# Antibody substitutions against a helix-hairpin-helix protein

The surface this antibody Fv covers is a patchwork of short helices and loops, mixing charged side chains, hydrophobic spots and exposed backbone. It belongs to a helix-hairpin-helix domain-containing protein from unclassified Gammaproteobacteria. All structures and binding outcomes here are computed predictions, and none has been measured.

Target sequence: MYINKTIATLLLTCLFIGNVNAQSILNANTASETELSSIPGFNEAAIELILENRPFNTVGELNNQLSTLMSSNELEDVYGYVFVPLKLNSASDDDIQLIPGVGSRMAHEFEEYRPYTSMNQFRREIGKYVDEDEVARYEMYVILE

Starting antibody: VH: EVQLVQSGAEVKKPGASVKVSCKASGYTSTSYSMYWVRQAPGQGLEWIGEINTVVLRTNFNEKFKSRATLTVDTSTSTAYLELSSLRSEDTAVYYCARPGDTDYWGQGTLVTVSS VL: DIQMTQSPSSLSASVGDRVTITCKASQNVYGNLAWFQQKPGKAPKGLIRSATTLESGVPSRFSGSGSGTDFTLTISSLQPEDFATYYCQQFFNDSETFGQGTKVEIK

This is the structural model for those sequences.
Amino acid sequence: MYINKTIATLLLTCLFIGNVNAQSILNANTASETELSSIPGFNEAAIELILENRPFNTVGELNNQLSTLMSSNELEDVYGYVFVPLKLNSASDDDIQLIPGVGSRMAHEFEEYRPYTSMNQFRREIGKYVDEDEVARYEMYVILE
Amino acid sequence: EVQLVQSGAEVKKPGASVKVSCKASGYTSTSYSMYWVRQAPGQGLEWIGEINTVVLRTNFNEKFKSRATLTVDTSTSTAYLELSSLRSEDTAVYYCARPGDTDYWGQGTLVTVSS
Amino acid sequence: DIQMTQSPSSLSASVGDRVTITCKASQNVYGNLAWFQQKPGKAPKGLIRSATTLESGVPSRFSGSGSGTDFTLTISSLQPEDFATYYCQQFFNDSETFGQGTKVEIK
């Protein structure tokens, strides 16, 4: 219940950005202070840390910084709202596993099919292991580079 | 060469706790999950839970969730399973395992629970 | 809970026989299935990951097939070292369940 309401509120806020990214995860490197303030459980210290230390080259760098303020369980919740996009063809095992719900077995599958030349390839190959909704969720965390 | 080496056999009374260790060595990978599985005498394999070493998330078989604790000491590359409120039906060989291109399993730890 | 049912629970076979073991999931687990071999007094050994991928060092006479709910482990020509108990394991959605096992015995 509460997770759905929180997600819907964040998604509604994102819809003011027109027909782009209405249901996307915030990019820690570009999100406004207002957008970061809308993340449930995200205190002023975490917002300040992001604003003062960005740009982060990888989500691992973001995670190293935020880990000084928040537990890994808290961060898994936070990464439902904000992230640093993963480069599909070069992201480390550790960084892939920062996607909420992605463990070592799924991270291996992300890497198994490299190099990716299209997002359709990603959907087809990862869809062997998870349903369409989960593939769509993963797509919000990655970029084709 | 990759190895998972577990602590020695334990004999416990009902109501006690046991803590089994699993030391990993010889790995070239920087990330992994550690799985815990048990096997009662003459029975099949039963999954207990897992711990992810990157985000330190645990997942448990609901049967064990209230009694099992999984931890990792990354400085010693050692994972631990602690099972509390032991009963006679907890008598089993307890295994740790790491999935990957090749699965690696510990040698097993016999835990005997008897009055 | 996802239930995994193996068939048969045991079988007798001769060296050189083709052996087929099936595993049925109570719901769609996609390709999230592994096969293991266990000999008495030993830890299980992985054979097949992700339903069809042969683990490193496993002889090519072992193969896995299937997806979704119906899975098969095949040993194309049984060897003396293959007499063991075989388990399937699903690992879909942070849940893991083993099948009850299939014992392969010398005829």
């Amino acid at each position: 219940m509460y997770i759905n309401k929180t997600i819907a509120t964040l998604l509604l806020t994102c819809l003011f950005i027109g027909n782009v990214n209405a249901q996307s995860i915030l990019n820690a490197n570009t999100a406004s202070e207002t957008e970061l303030s809308s993340i449930p459980g995200f205190n002023e210290a975490a917002i300040e840390l992001i604003l003062e230390n960005r740009p982060f080259n990888t989500v691992g760098e973001l995670n190293n910084q935020l880990s000084t303020l928040m537990s890994s369980n808290e961060l898994e919740d936070v990464y439902g709202y904000v992230f640093v996009p993963l480069k599909l063809n070069s992201a480390s095992d550790d960084d892939i596993q920062l996607i909420p719900g992605v463990g070592s077995r799924m991270a291996h599958e992300f890497e198994e099919y490299r190099p990716y030349t299209s997002m359709n390839q990603f959907r087809r190959e990862i869809g062997k292991y998870v349903d369409e909704d989960e593939v769509a969720r993963y797509e919000m965390y990655v970029i084709l580079e | 060469e990759v190895q998972l080496v577990q602590s020695g056999a334990e004999v416990k009374k009902p109501g006690a706790s046991v803590k089994v260790s699993c030391k990993a060595s010889g790995y070239t990978s920087t990330s992994y999950s550690m799985y815990w599985v048990r096997q009662a005498p003459g029975q099949g394999l039963e999954w207990i839970g897992e711990i992810n070493t990157v985000v330190l998330r645990t997942n448990f078989n609901e049967k064990f969730k209230s009694r099992a604790t999984l931890t990792v000491d990354t400085s010693t590359s050692t994972a631990y399973l602690e099972l509390s409120s032991l009963r006679s039906e907890d008598t089993a060989v307890y295994y740790c395992a790491r999935p990957g291109d090749t699965d690696y399993w510990g040698q097993g730890t016999l835990v005997t629970v008897s009055s | 809970d996802i239930q995994m049912t193996q068939s048969p629970s045991s079988l007798s076979a001769s060296v050189g026989d083709r052996v087929t073991i099936t595993c049925k999931a109570s719901q769609n687990v996609y390709g999230n299935l592994a096969w293991f071999q266990q000999k008495p007094g030993k830890a299980p050994k992985g054979l097949i990951r992700s339903a069809t991928t042969l683990e490193s060092g496993v002889p090519s006479r072992f193969s896995g097939s299937g997806s979704g709910t119906d899975f098969t482990l095949t040993i194309s020509s049984l060897q003396p070292e293959d007499f063991a108990t075989y388990y399937c394991q699903q690992f879909f959605n942070d849940s893991e369940t083993f099948g009850q096992g299939t014992k392969v015995e010398i005829k």

Antibody residues carry the prefix HC (heavy chain) or LC (light chain) and are numbered sequentially along each chain. Residues without a prefix belong to the target.

At the start, HC CDR-H2 lies against E76, D94, Q97 and L98, while LC CDR-L1 covers K128 through D131. Both chains meet the helix bearing R105, H108, E109 and E112. Each trial is compared with the parent sequence, the best design up to that point.

Trial 1. HC V55→I + HC R57→K comes out ahead in the prediction. The slightly larger HC I55 keeps valine's contact with L98 and also reaches Q97. HC K57 preserves arginine's salt bridge to E76 and adds hydrogen bonds to the backbone of Q97, I99 and V102, while HC N52 gains one to D94. Lysine's compact charged tip probably suits this cluster of backbone carbonyls, although the two substitutions cannot be credited separately. Both enter the parent sequence.

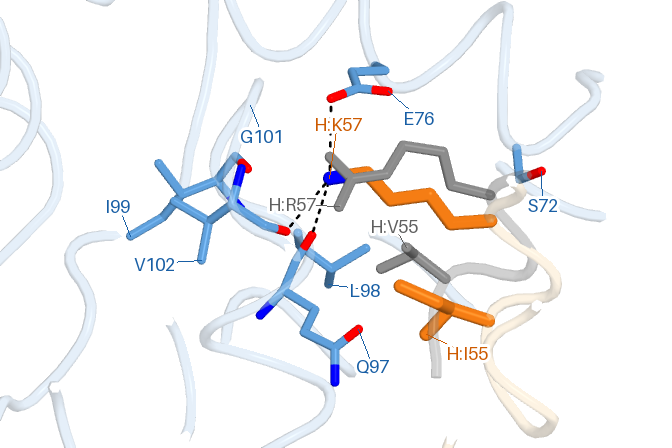
HC V55→I + HC R57→K near E76, Q97, L98, I99 and V102, with the old binder laid onto the new pose, old side chains gray, new ones orange and target residues blue. Here and below, any dashes link polar atoms that lie close in one sampled model; some don't hold up in repeat predictions, and the text doesn't count them.

Trial 2. With HC K57→Q + LC G31→F, the design falls behind in the prediction. Neutral glutamine gives up the salt bridge and backbone hydrogen bonds, only grazing S72, Q97 and L98. LC F31 retains glycine's backbone hydrogen bond to K128 and adds packing against K128 and Y129. The missing lysine is the likelier cause, and neither substitution is kept.

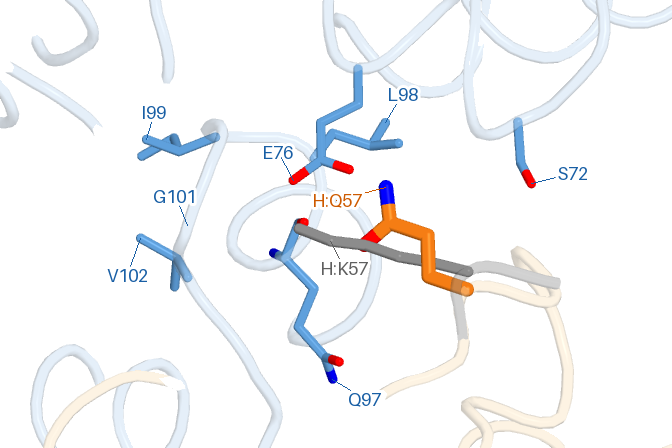
HC K57→Q beside S72, E76, Q97 and L98.

Trial 3. LC S50→R comes out behind the parent sequence in the prediction. Serine hydrogen-bonds to E109 and rests against Y129. Arginine keeps the Y129 contact, forms a salt bridge with E109 and packs against R105, hydrogen-bonding to its backbone. These added contacts do not explain the result; a bulky cation beside R105 may cost more than it returns. Serine stays.

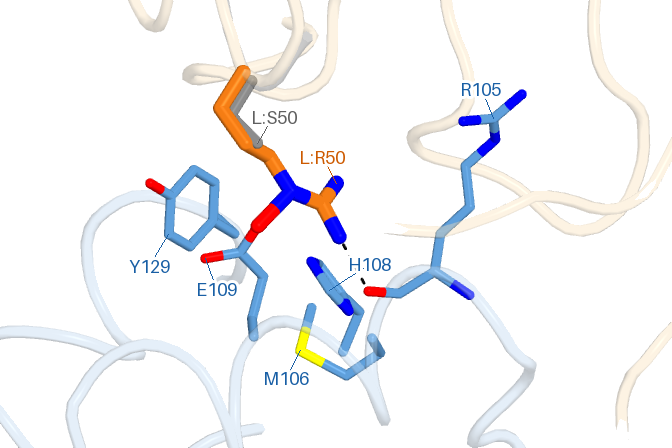
LC S50→R with R105, E109 and Y129.

Trial 4. LC Y30→L + LC N32→I lands far behind in the prediction. In the parent sequence, LC Y30 lies across Y129, V130 and D131, and LC N32 packs against Y129 while hydrogen-bonding to its backbone. The variant yields no reliable pose, so its contacts cannot be read. Losing both a broad ring and a hydrogen-bonding amide plausibly loosens the hold on this patch, and the pair is dropped.

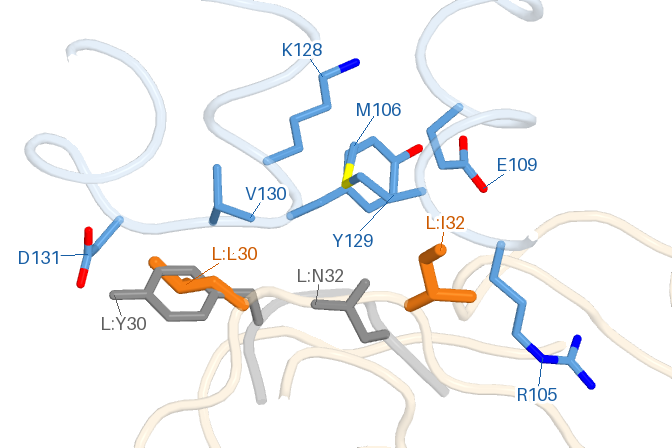
LC Y30→L + LC N32→I with K128, Y129, V130 and D131.

Trial 5. The prediction puts LC S50→N + LC F91→M behind. Asparagine repeats serine's contacts with E109 and Y129, and methionine touches R105 as phenylalanine does. Nearby, however, HC Y35 loses its hydrogen bond to S104 and its packing on R105, and LC Q89 loses its hydrogen bond to R105. A rigid ring may organize this site better than flexible methionine, though either substitution could be responsible. The parent sequence stands.

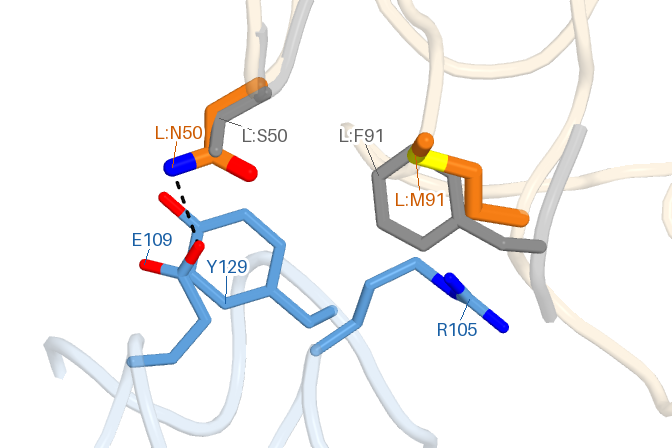
LC S50→N + LC F91→M around R105, E109 and Y129.

Trial 6. HC K57→Y comes out far behind in the prediction. Tyrosine merely rests against S72, replacing neither the salt bridge to E76 nor the three backbone hydrogen bonds. This single substitution supports the reading of trial 2: the site appears to need a positive charge on a long, flexible arm. Lysine remains.

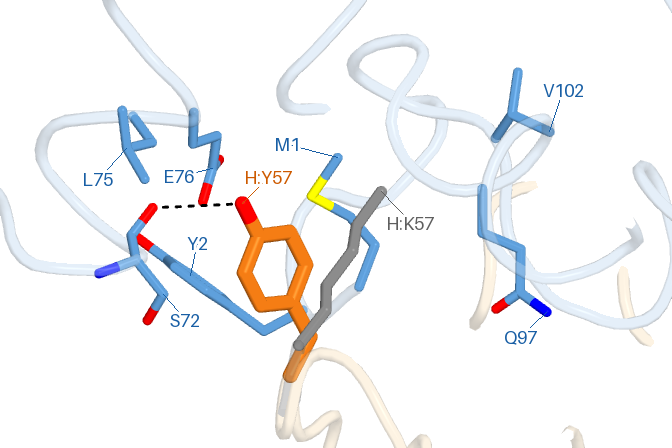
HC K57→Y near S72, E76, Q97 and V102.

Trial 7. HC D103→F moves the design ahead in the prediction. The aspartate, in CDR-H3, has no consistent contact with the target, whereas phenylalanine packs against R105. An aromatic face suits arginine's flat, charged end and the hydrocarbon stretch behind it, which probably outweighs the loss of the HC Y35 hydrogen bond to S104. HC F103 joins the parent sequence.

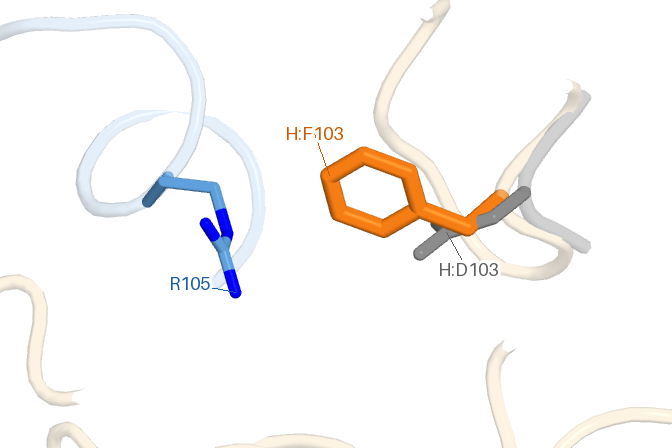
HC D103→F next to R105.

Trial 8. For LC D94→L, the prediction places the variant ahead. Aspartate, in CDR-L3, only brushes G101 and G103. Leucine settles against G101, and HC N52 gains packing on Q97. Glycine leaves the target's backbone exposed, and leucine can plausibly cover it without the cost of burying an unpaired charge. LC L94 is carried forward.

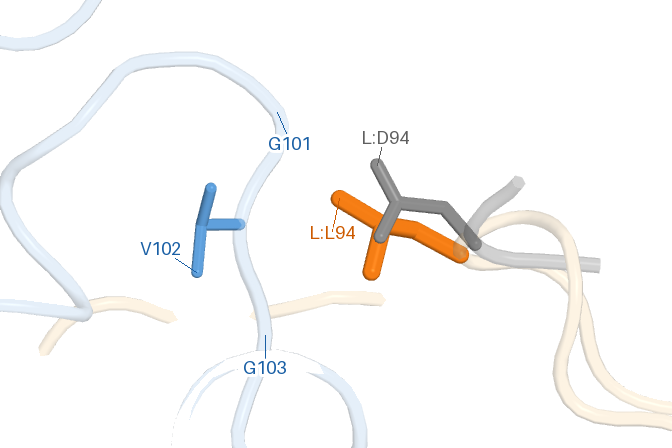
LC D94→L at G101, V102 and G103.

Trial 9. HC G100→D + LC L94→N comes out about level in the prediction. Like glycine, HC D100 hardly reaches H108. LC N94 exchanges leucine's packing for hydrogen bonds to the backbone of G101 and G103, while HC Y35 switches its hydrogen bond from R105 to S104. Polar and nonpolar contacts may be a fair trade on this loop, but the paired substitution leaves that uncertain. The parent sequence is unchanged.

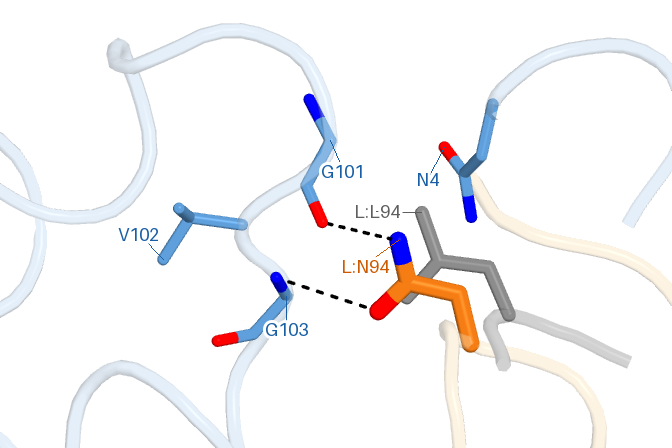
LC L94→N beside G101, V102 and G103.

Trial 10. LC L94→F slips behind in the prediction. The ring covers more than leucine does, touching G101, V102 and G103, but HC S31 loses a hydrogen bond to target D94 and HC N52 loses its packing on Q97. The larger side chain may shift the antibody enough to disturb these heavy-chain contacts. Leucine is retained.

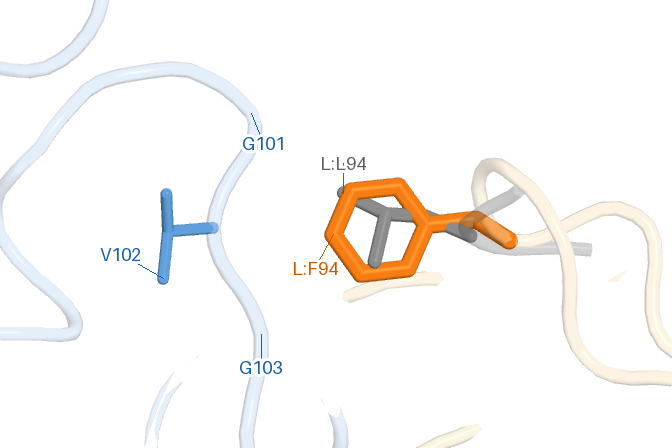
LC L94→F against G101, V102 and G103.

Trial 11. LC F91→Y leaves the prediction essentially unchanged. Both rings pack against R105, and the added hydroxyl makes no new hydrogen bond to the target. The shared aromatic face seems to be what matters, and the parent sequence keeps phenylalanine.

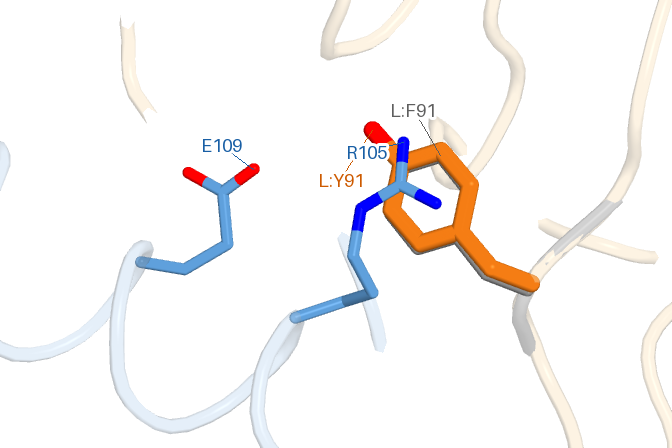
LC F91→Y with R105 and E109.

Trial 12. LC G31→L + LC N93→L finishes far behind in the prediction. In the parent sequence, LC G31 makes a backbone hydrogen bond with K128, and LC N93 has no lasting target contact. No dependable pose emerges for the variant, so contacts cannot explain the drop. Either leucine might disturb the shape of its own loop, and both are discarded.

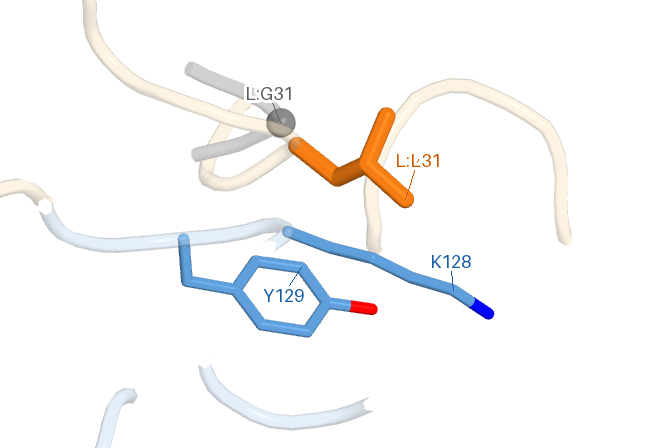
LC G31→L near K128 and Y129, with the variant laid onto the earlier design's pose.

Trial 13. LC F92→E comes out behind in the prediction. Phenylalanine packs against V130, while glutamate loses that contact and only skims Y129. A charged carboxylate is probably a poor partner for this hydrophobic spot, so LC F92 stays.

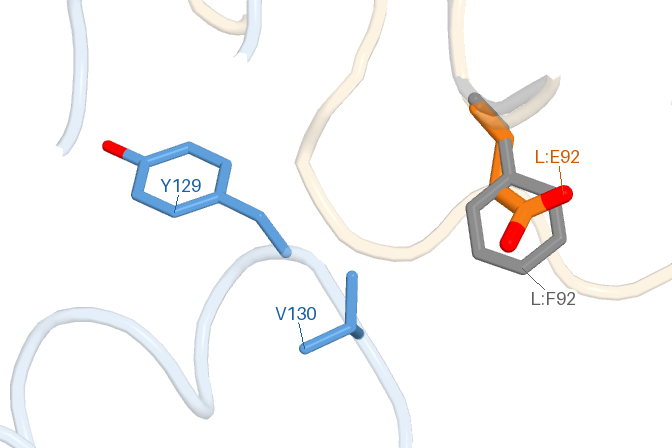
LC F92→E near Y129 and V130.

Trial 14. HC G100→D + LC G31→L runs about even with the parent sequence in the prediction. HC D100 gives up glycine's faint contact with H108, and LC L31 trades the backbone hydrogen bond to K128 for packing on K128 and Y129. Leucine is tolerated here, which suggests that the drop in trial 12 comes from LC N93→L or from that particular combination. Neither substitution is adopted.

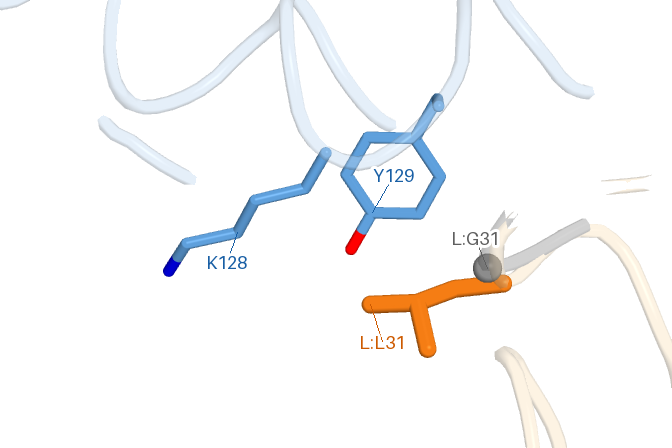
LC G31→L beside K128 and Y129.

Trial 15. The prediction leaves LC Y30→D far behind. Tyrosine spans Y129, V130 and D131, but the shorter aspartate touches only K128 and Y129. LC R49 also loses its packing on H108, as does LC S50 on Y129. Together with trial 4, this suggests that the ring helps seat the light chain as a whole. Tyrosine is kept.

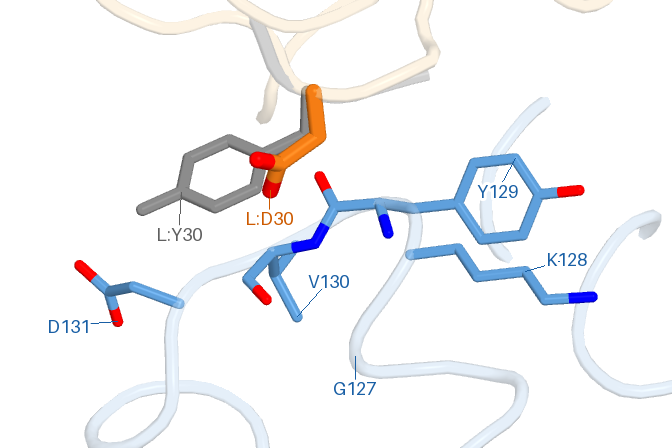
LC Y30→D with K128, Y129, V130 and D131.

The best design is the parent sequence from trial 8, carrying HC V55→I + HC R57→K + HC D103→F + LC D94→L. It comes out far ahead of the starting antibody in the prediction, with a confidently modelled interface.

Final antibody: VH: EVQLVQSGAEVKKPGASVKVSCKASGYTSTSYSMYWVRQAPGQGLEWIGEINTVILKTNFNEKFKSRATLTVDTSTSTAYLELSSLRSEDTAVYYCARPGDTFYWGQGTLVTVSS VL: DIQMTQSPSSLSASVGDRVTITCKASQNVYGNLAWFQQKPGKAPKGLIRSATTLESGVPSRFSGSGSGTDFTLTISSLQPEDFATYYCQQFFNLSETFGQGTKVEIK

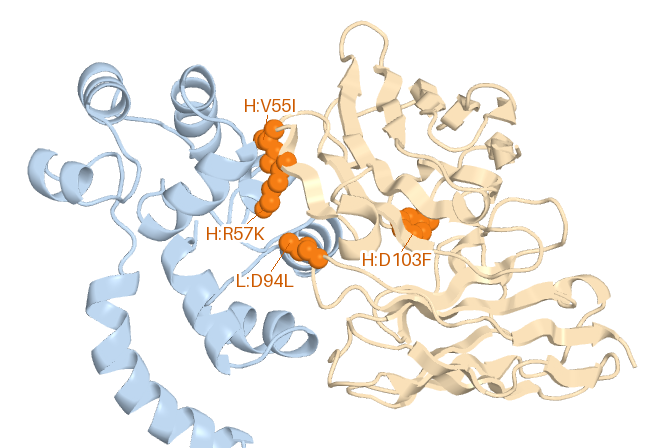
The whole final complex, with the target pale blue, the binder pale orange and side chains that differ from the start shown as orange spheres.

For this target, the predictions favor lysine at HC 57, bridging E76 and the backbone of Q97, I99 and V102, with isoleucine at HC 55 covering Q97 and L98. They favor aromatic rings around R105, at HC 103 and LC 91, alongside HC Y35 and the polar partners LC Q89 and LC E96. The Y129–D131 patch is best served by rings at LC 30 and LC 92, with LC N32 bonding to its backbone. A medium-sized, uncharged side chain at LC 94 suits G101, and a small serine at LC 50 suits E109.

The predictions argue against removing the charge at HC 57, replacing the rings at LC 30 or LC 92 with acids, and adding bulk at LC 50 or beyond leucine at LC 94. They also suggest caution with LC N93, despite its lack of steady contact. Extra contacts at one position appear worthwhile only when the side chain fits and the rest of the interface stays seated.